Student: The target is a 2'-5' RNA ligase superfamily protein from Actinomycetes.

Target sequence: MGDAGHSVLQIPVPELEEFVRGRHAHYDPGFVSADPAFVHAHVTALGPFLPSLDGHARERLTAVVARTTPFEVVLERVATFPDGIIHLVPEPARPFQELTMRLFAAFPECPPYAGAYDEVLPHLTLDLRSSEVSEASTRAALADLLPVRVHAERLDLAWWADGDCRLLESWQLGAV

Starting minibinder: MKELDGKKLLRKINFEWQGKTYRMYAFAEDDDGPVEFKVESDDDDADVEQAYPVLKREFLKEFLSQ

Backbone model:
């Protein structure tokens, strides 16, 4: 389990599922889930997360979830990170940033993106820049779908592995 | 901005596979150019050709789950 996959705490955005799932299928069908509860389109709250969730970790996670009020953001602006990842920028970003910081404070063993970046920028991953894909072409492909108003009310624990992408567990934000 | 072989380095992934260590690089000619991949290892016995598809899958996992 550990070397082949990893878990992610994520906020699902089903309004963009058809587009995002299509890009997964383009790159590698092994990252298209057979689990109907798995939502490919998401904003990462904390990942990579724990390889398994024992009772103590579950209690810590439940506590963060219980004190996180559902929130709303808009996805409209398309941008590109320096590494070529084309994405949507949630506006406002602060509720996602605060969620990530609460999760990281509760799980210091799981630095965001395994410490790969100097700061956390909430985003919904759309595509990777290539000779066929640009920020402009991605914006054009999404023109009829954007803007998307996201009501973030559910936190998913998802498993990501080639041939084994699935929802492990889900919580309602603000619920005890 | 870092470079690899005169191209902009976008991302590096370190990986252990079958007891050997590998590095996978994603790089581009310029800020808007296509992303390319390269795999290297310092281990003399490493088999870069066999490792490449495995490491590319790991890259895709991280990219798609990000």

Tutor: Every structure and outcome here comes from computational prediction of the binding interface, not from measurement.

Student: The first round is P34Q/F63L/Q66Y. Binder P34 touches target S130 and S131, while F63 nestles against target Y27, I85, T125, D127 and L128. Binder Q66 hydrogen-bonds to target T44, Y117 and T125 and touches Y113 and H123. Tell me whether these edits affect binding.

Tutor: They seem to: predicted binding weakens, so the starting design remains our reference, the best so far. Binder Q34 keeps only target S131, and Y66 shifts toward target H6, V8, G47 and P48. Binder L63 retains just target I85 and L128, suggesting that leucine underfills the ring's pocket, though any of the edits could be responsible.

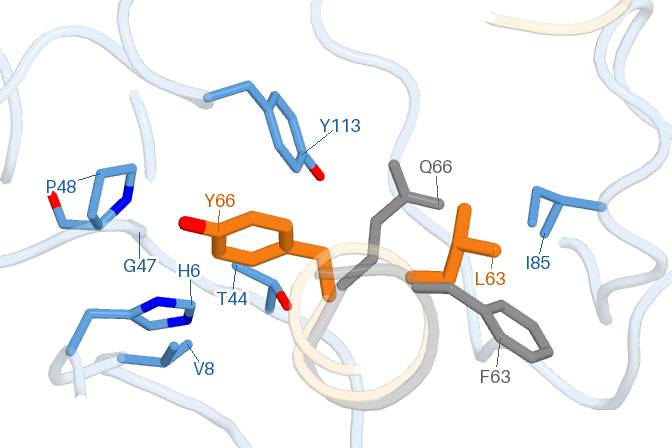
Q66Y and F63L near target H6, T44, I85 and Y113, with old side chains gray, new ones orange and target residues blue. Throughout, dashed lines are the polar contacts of just the one model drawn; the description keeps to bonds found in a majority of the models.

Student: L10K/P34L/Q66A revisits two of those positions and adds binder L10, which rests against target D83. Keep or toss?

Tutor: Toss; predicted binding is far worse. The binder cannot be placed reliably on the target, so there are no new contacts to interpret.

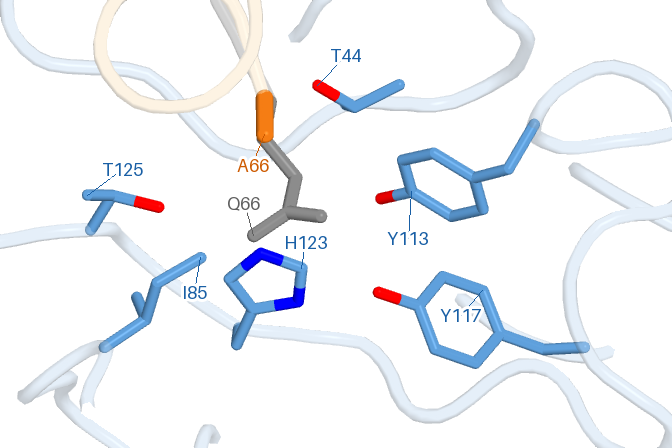
Q66A with target T44, Y113, Y117, H123 and T125.

Student: Binder R57 touches target F31 and forms a salt bridge with D162, while K61 lies against target H6, F31 and W160. Should L10I/R57E/K61D be considered a gain-of-binding variant?

Tutor: No, it is predicted to lose binding. Binder I10 leaves target D83, and E57 loses the salt bridge, although D61 hydrogen-bonds to target H6. Putting acids near the target's negative D162 probably hurts.

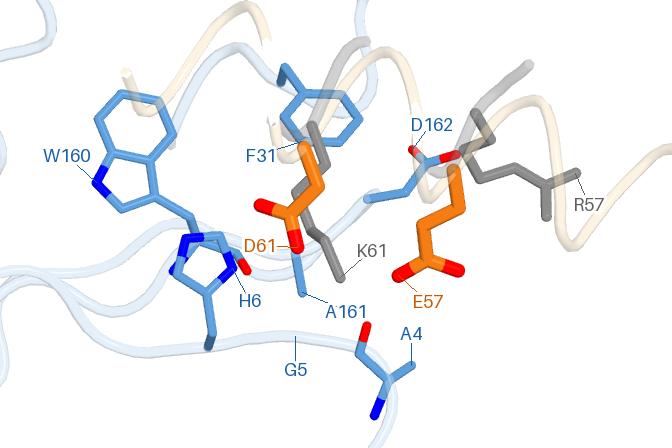
K61D and R57E with target H6, F31, W160 and D162.

Student: What's the binding verdict on M24V/E29A? Neither original residue has a steady contact with the target.

Tutor: Unfavorable: weaker predicted binding. The replacements make no steady contact either, but binder S65 and Q66 lose backbone hydrogen bonds to target T44 and T125, respectively. The effect may be indirect, through the binder's fold.

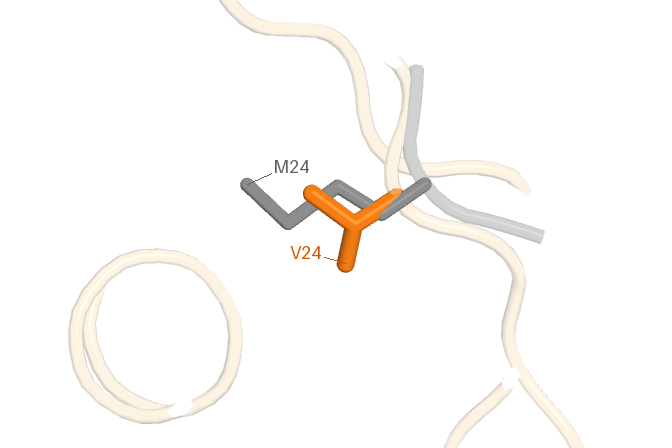
M24V, with no target residue close enough to draw.

Student: Would you expect F15Y/K61L to help the binder engage? Its strand residue F15 has no consistent target partner, and its helix residue K61 meets target H6, F31 and W160.

Tutor: Yes, predicted binding improves greatly, and this becomes the reference. Binder Y15 reaches target M1, and L61 sits against target F31, W160 and A161. Binder R57 also gains a salt bridge to target D28. Leucine plausibly suits that aromatic patch better than a charged side chain, but the two edits' contributions cannot be separated.

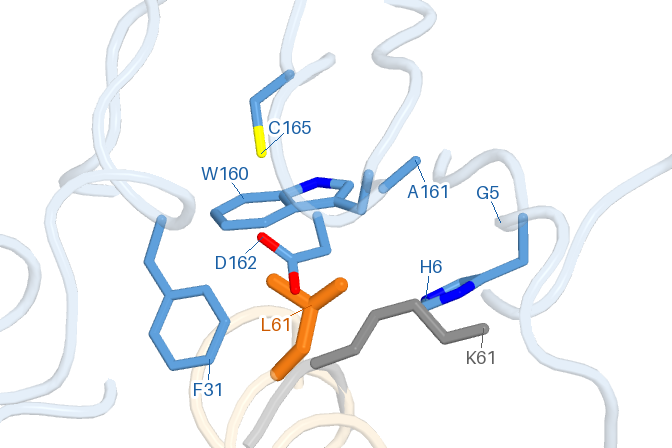
K61L with target H6, F31, W160 and A161.

Student: Does L10V/L64W weaken or strengthen binding? Binder L10 touches target D83, and L64, on the helix, meets target H24, Y27 and F31.

Tutor: It sharply weakens predicted binding. Binder V10 still touches target D83, and W64 adds target R23, T125, L126 and D127. However, binder D32 and V35 lose their hold on target R129. The bulky tryptophan may gain its contacts at that loop's expense.

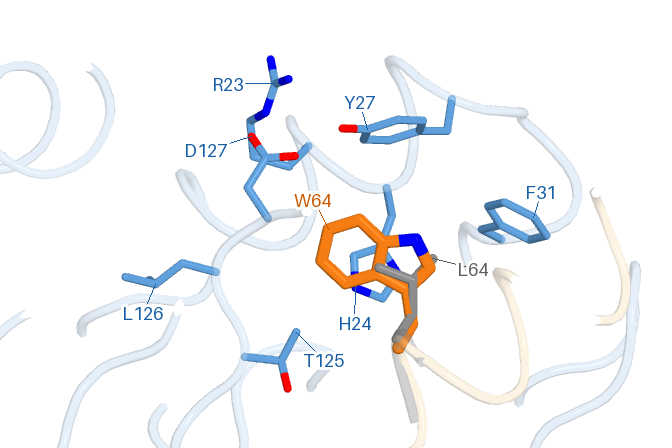
L64W with target R23, H24, Y27, F31 and D127.

Student: Binder R11 forms a salt bridge with target D83 and a hydrogen bond with Y117. Binder D32 has a backbone hydrogen bond with target R129, and E58 sits near target D3. Tell me whether R11Q/D32E/E58Q affects binding.

Tutor: It seems to: predicted binding improves, making this the reference. Binder Q11 and E32 only graze the old partners, and Q58 has no steady contact. Removing the repulsion between binder E58 and target D3 may outweigh the lost bonds.

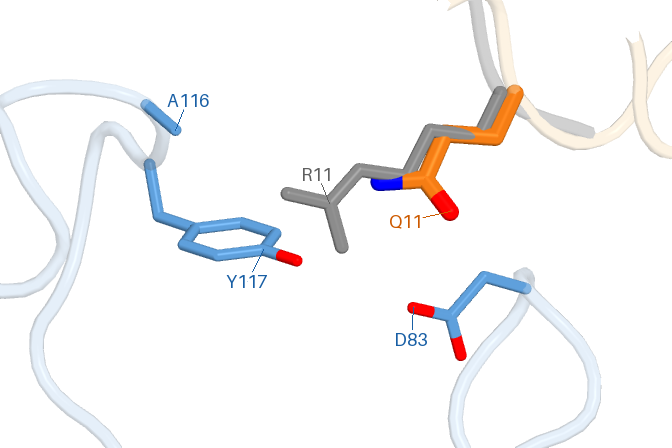
R11Q with target D83, A116 and Y117.

Student: L10Y/Q11A changes neighboring strand residues, with L10 against target D83 and Q11 brushing target D83 and Y117. Keep or toss?

Tutor: Toss; modelled binding is much worse. Binder Y10 touches target P82 as well as D83, while A11 loses touch. These modest contact changes don't explain so large a drop.

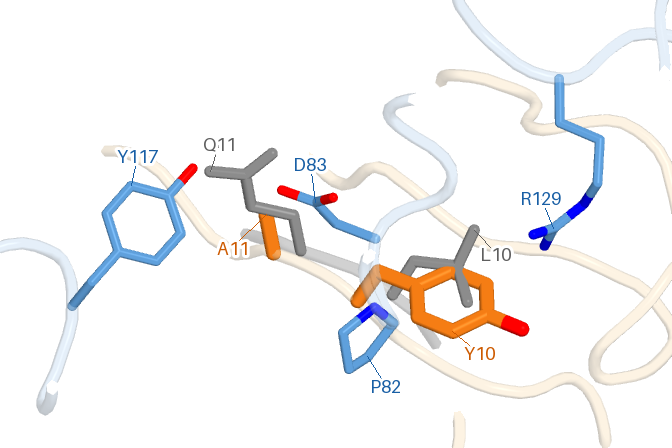
L10Y and Q11A with target P82, D83, Y117 and R129.

Student: Is D30E/F63R a gain-of-binding variant? Binder D30 skims target R129, and F63 fills the pocket around target Y27, I85 and L128.

Tutor: No, it loses predicted binding. Binder E30 has no steady partner. Binder R63 forms a salt bridge with target D83 but keeps only I85 from the pocket, so the new charge pair apparently cannot replace the ring's fit.

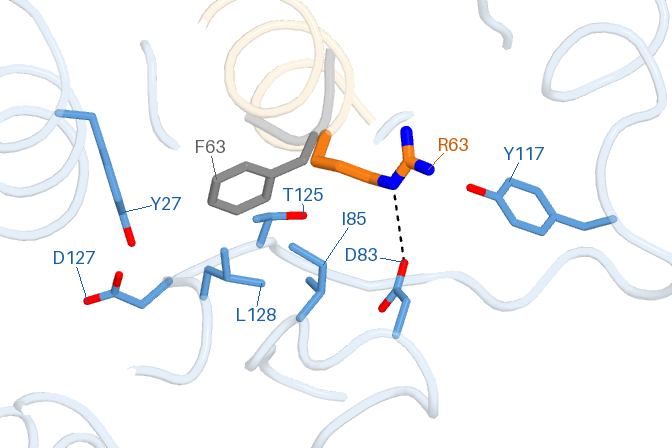
F63R with target Y27, D83, I85 and L128.

Student: What's the verdict on L10N/Q58K? Binder L10 leans on target D83, while Q58 has no regular partner.

Tutor: Strongly unfavorable: much weaker predicted binding. The binder shifts, bringing its N10 to target S130. Its D31 and G33 trade backbone hydrogen bonds with target R129 for ones with R23 and H26. Binder K58 makes no steady contact. Leucine at position 10 may help hold the original pose.

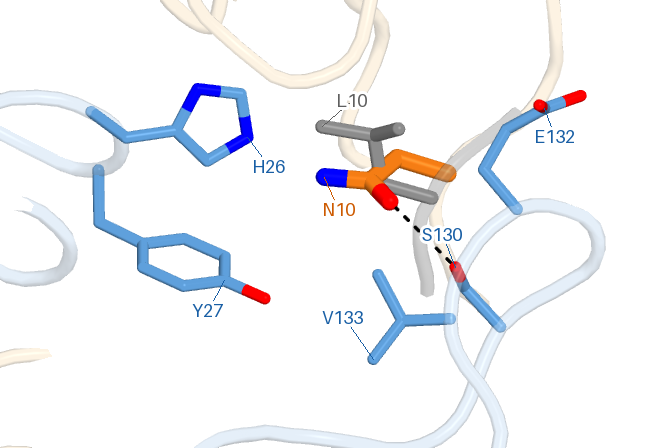
L10N, with the old binder laid onto the new pose, near target H26, Y27, S130 and E132.

Student: Would you expect A26S/R57K to help? Binder A26 has no steady target contact, while R57 touches target F31 and forms salt bridges with D28 and D162.

Tutor: Yes, it is predicted to help, and it becomes the reference. Binder K57 keeps those bridges and fits more closely against target D162, while S26 finds no partner. Lysine may sit better between the acids, though serine could contribute through the fold.

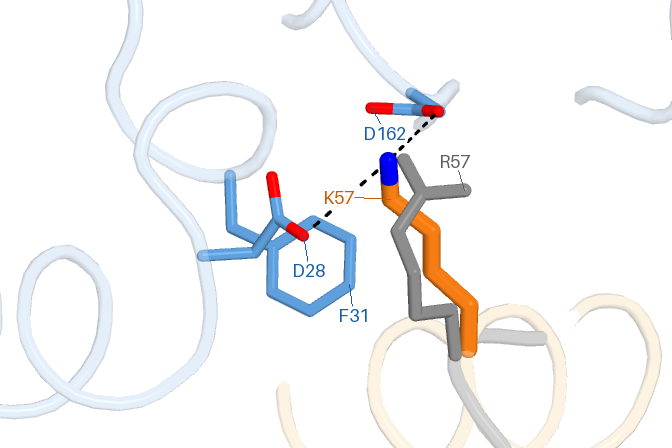
R57K with target D28, F31 and D162.

Student: Does E16T/F63I weaken or strengthen binding? Binder E16 lacks a steady contact, and F63 still meets target Y27, I85, T125, D127 and L128.

Tutor: It weakens predicted binding. Binder T16 gains no partner, and I63 reaches only target I85 and L128. As with leucine, being hydrophobic seems insufficient without the ring's reach.

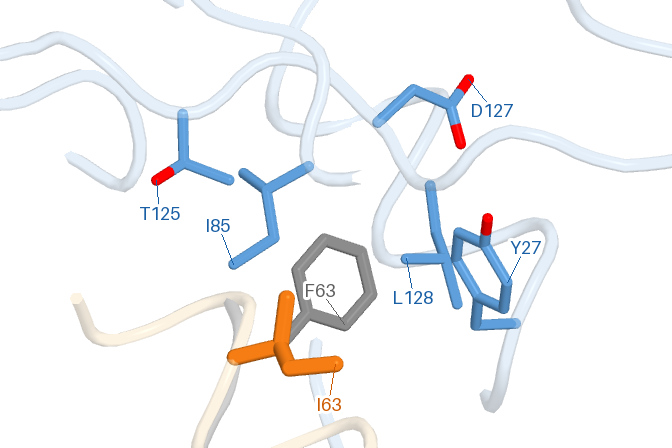
F63I with target Y27, I85, T125, D127 and L128.

Student: L55V/F63I pairs that pocket edit with one at binder L55, a helix residue without a steady target contact. Tell me whether it affects binding.

Tutor: It seems to: computed binding weakens. Binder V55 makes no lasting contact, and I63 holds only target I85. A new hydrogen bond from binder Q11 to target D83 apparently cannot compensate.

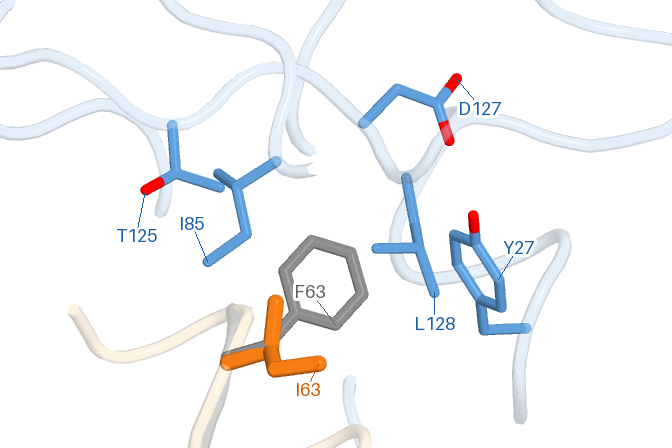
F63I beside target Y27, I85 and L128.

Student: W17Y/D31E: keep or toss? Binder W17 grazes target M1, and D31 has a backbone hydrogen bond with target R129.

Tutor: Either; predicted binding is about the same, and the reference stays. Binder Y17 loses the faint contact, while E31 preserves the bond, which probably depends little on side-chain length.

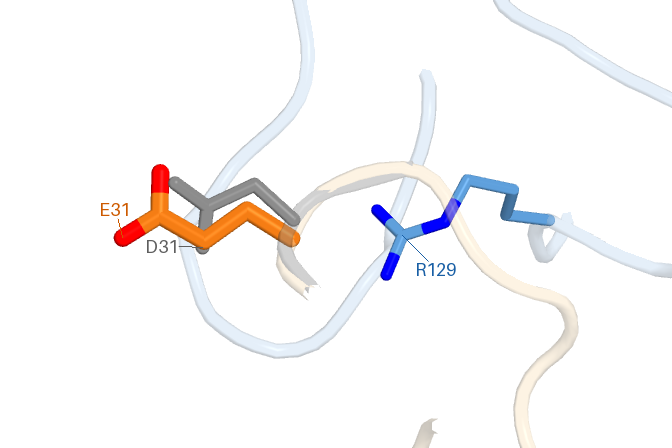
D31E with target R129.

Student: Should E16T/D31E/F63I count as a gain of binding? In the reference, E16 has no target partner, D31 bonds to target R129, and F63 occupies its pocket.

Tutor: No, it is predicted to lose binding. Binder E31 keeps the bond, but I63 again meets only target I85 and L128. F63I never appears alone, yet its recurrence in weaker designs makes it the likely cause.

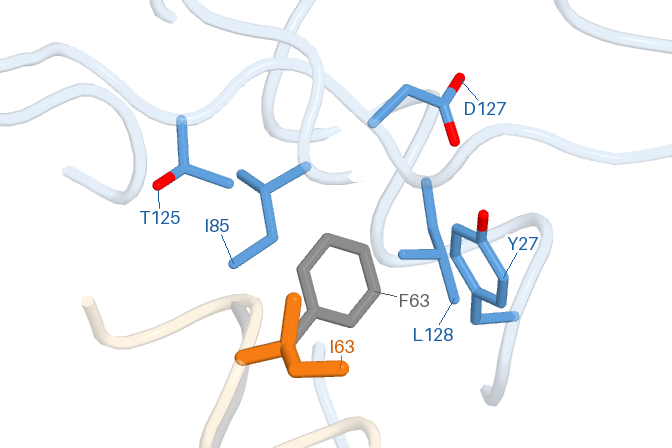
F63I among target Y27, I85, T125, D127 and L128.

Student: What's the verdict on D31E/D44P? Both are binder loop positions, with D31 bonded to target R129 and D44 making no steady contact.

Tutor: Indifferent: no real predicted change, so the reference stands. Binder E31 retains the bond and P44 picks up nothing, suggesting that both edits are tolerated.

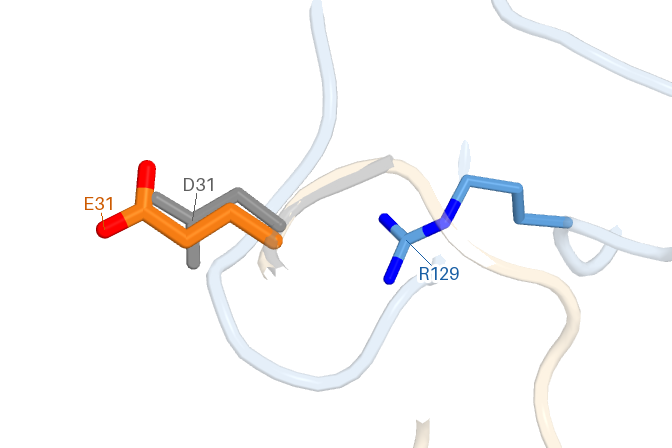
D31E beside target R129.

Student: Would you expect K57F/F63K to help? Binder K57 bridges target D28 and D162, and F63 sits among target Y27, I85 and L128.

Tutor: No, it is predicted to hinder engagement severely. Binder F57 touches both acids but cannot form salt bridges. Binder K63 bonds to target D83 and Y117 while giving up most of the pocket, and L61 loses target W160 and A161. Each site probably receives the chemistry better suited to the other.

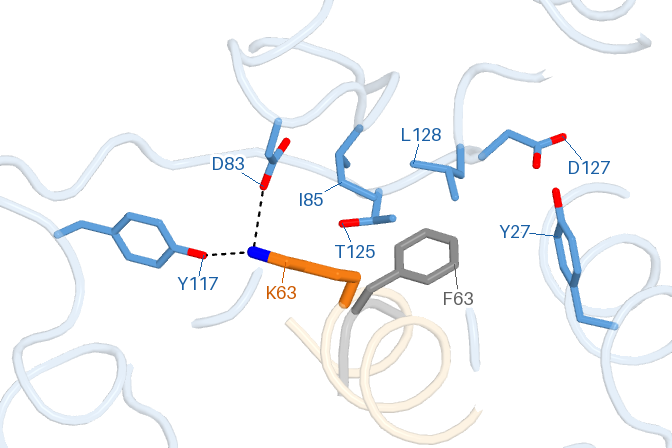
F63K with target Y27, D83, I85 and Y117.

Student: Does Q11F/F37Q weaken or strengthen binding? Binder Q11 lightly contacts target D83 and Y117, and F37, on another strand, rests on target L128.

Tutor: It weakens modelled binding. Binder F11 settles against target D83, while Q37 hardly reaches target L128. Losing hydrophobic cover there may be the cost, though a ring beside an acid could also be unhelpful.

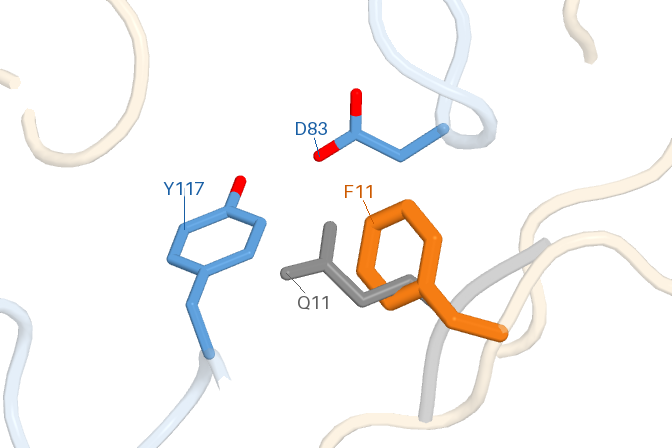
Q11F with target D83 and Y117.

Student: Which design is best overall?

Tutor: The reference carrying R11Q/F15Y/A26S/D32E/R57K/E58Q/K61L. It has a confidently modelled interface and is predicted to bind far better than the start.

Final sequence: MKELDGKKLLQKINYEWQGKTYRMYSFAEDDEGPVEFKVESDDDDADVEQAYPVLKKQFLLEFLSQ

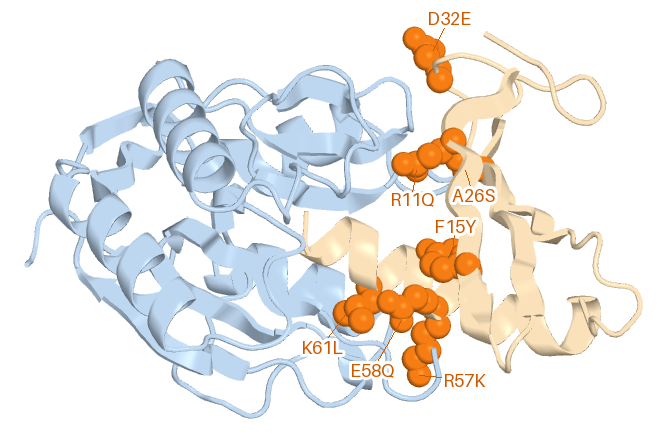
The whole final complex, with the target pale blue, the binder pale orange and side chains that differ from the start as orange spheres.

Student: What does this target want from a binder?

Tutor: Edits always come in groups here, so preferences at single positions are inferences. The predictions favor a binder helix with a hydrophobic face: F63 in the pocket formed by target Y27, I85, T125, D127 and L128, L60 and L64 against target Y27 and F31, and L61 against target F31 and W160. They also favor a positive residue at binder position 57, between target D28 and D162, and possibly a neutral one at 58.

At the binder's tip, S65 and Q66 make backbone hydrogen bonds with target H42, T44 and H123. Binder D31, G33 and V35 hold target R129 through backbone bonds, so that loop's shape probably matters most. On the binder's strands, the predictions favor keeping L10 beside target D83 and F37 against target L128.

They argue against smaller or charged residues at binder position 63, acids at 57 and 61, tryptophan at 64, and replacing L10, P34 or Q66. An added salt bridge or a larger side chain is not expected to help if it costs the pocket's fit or the loop's hold.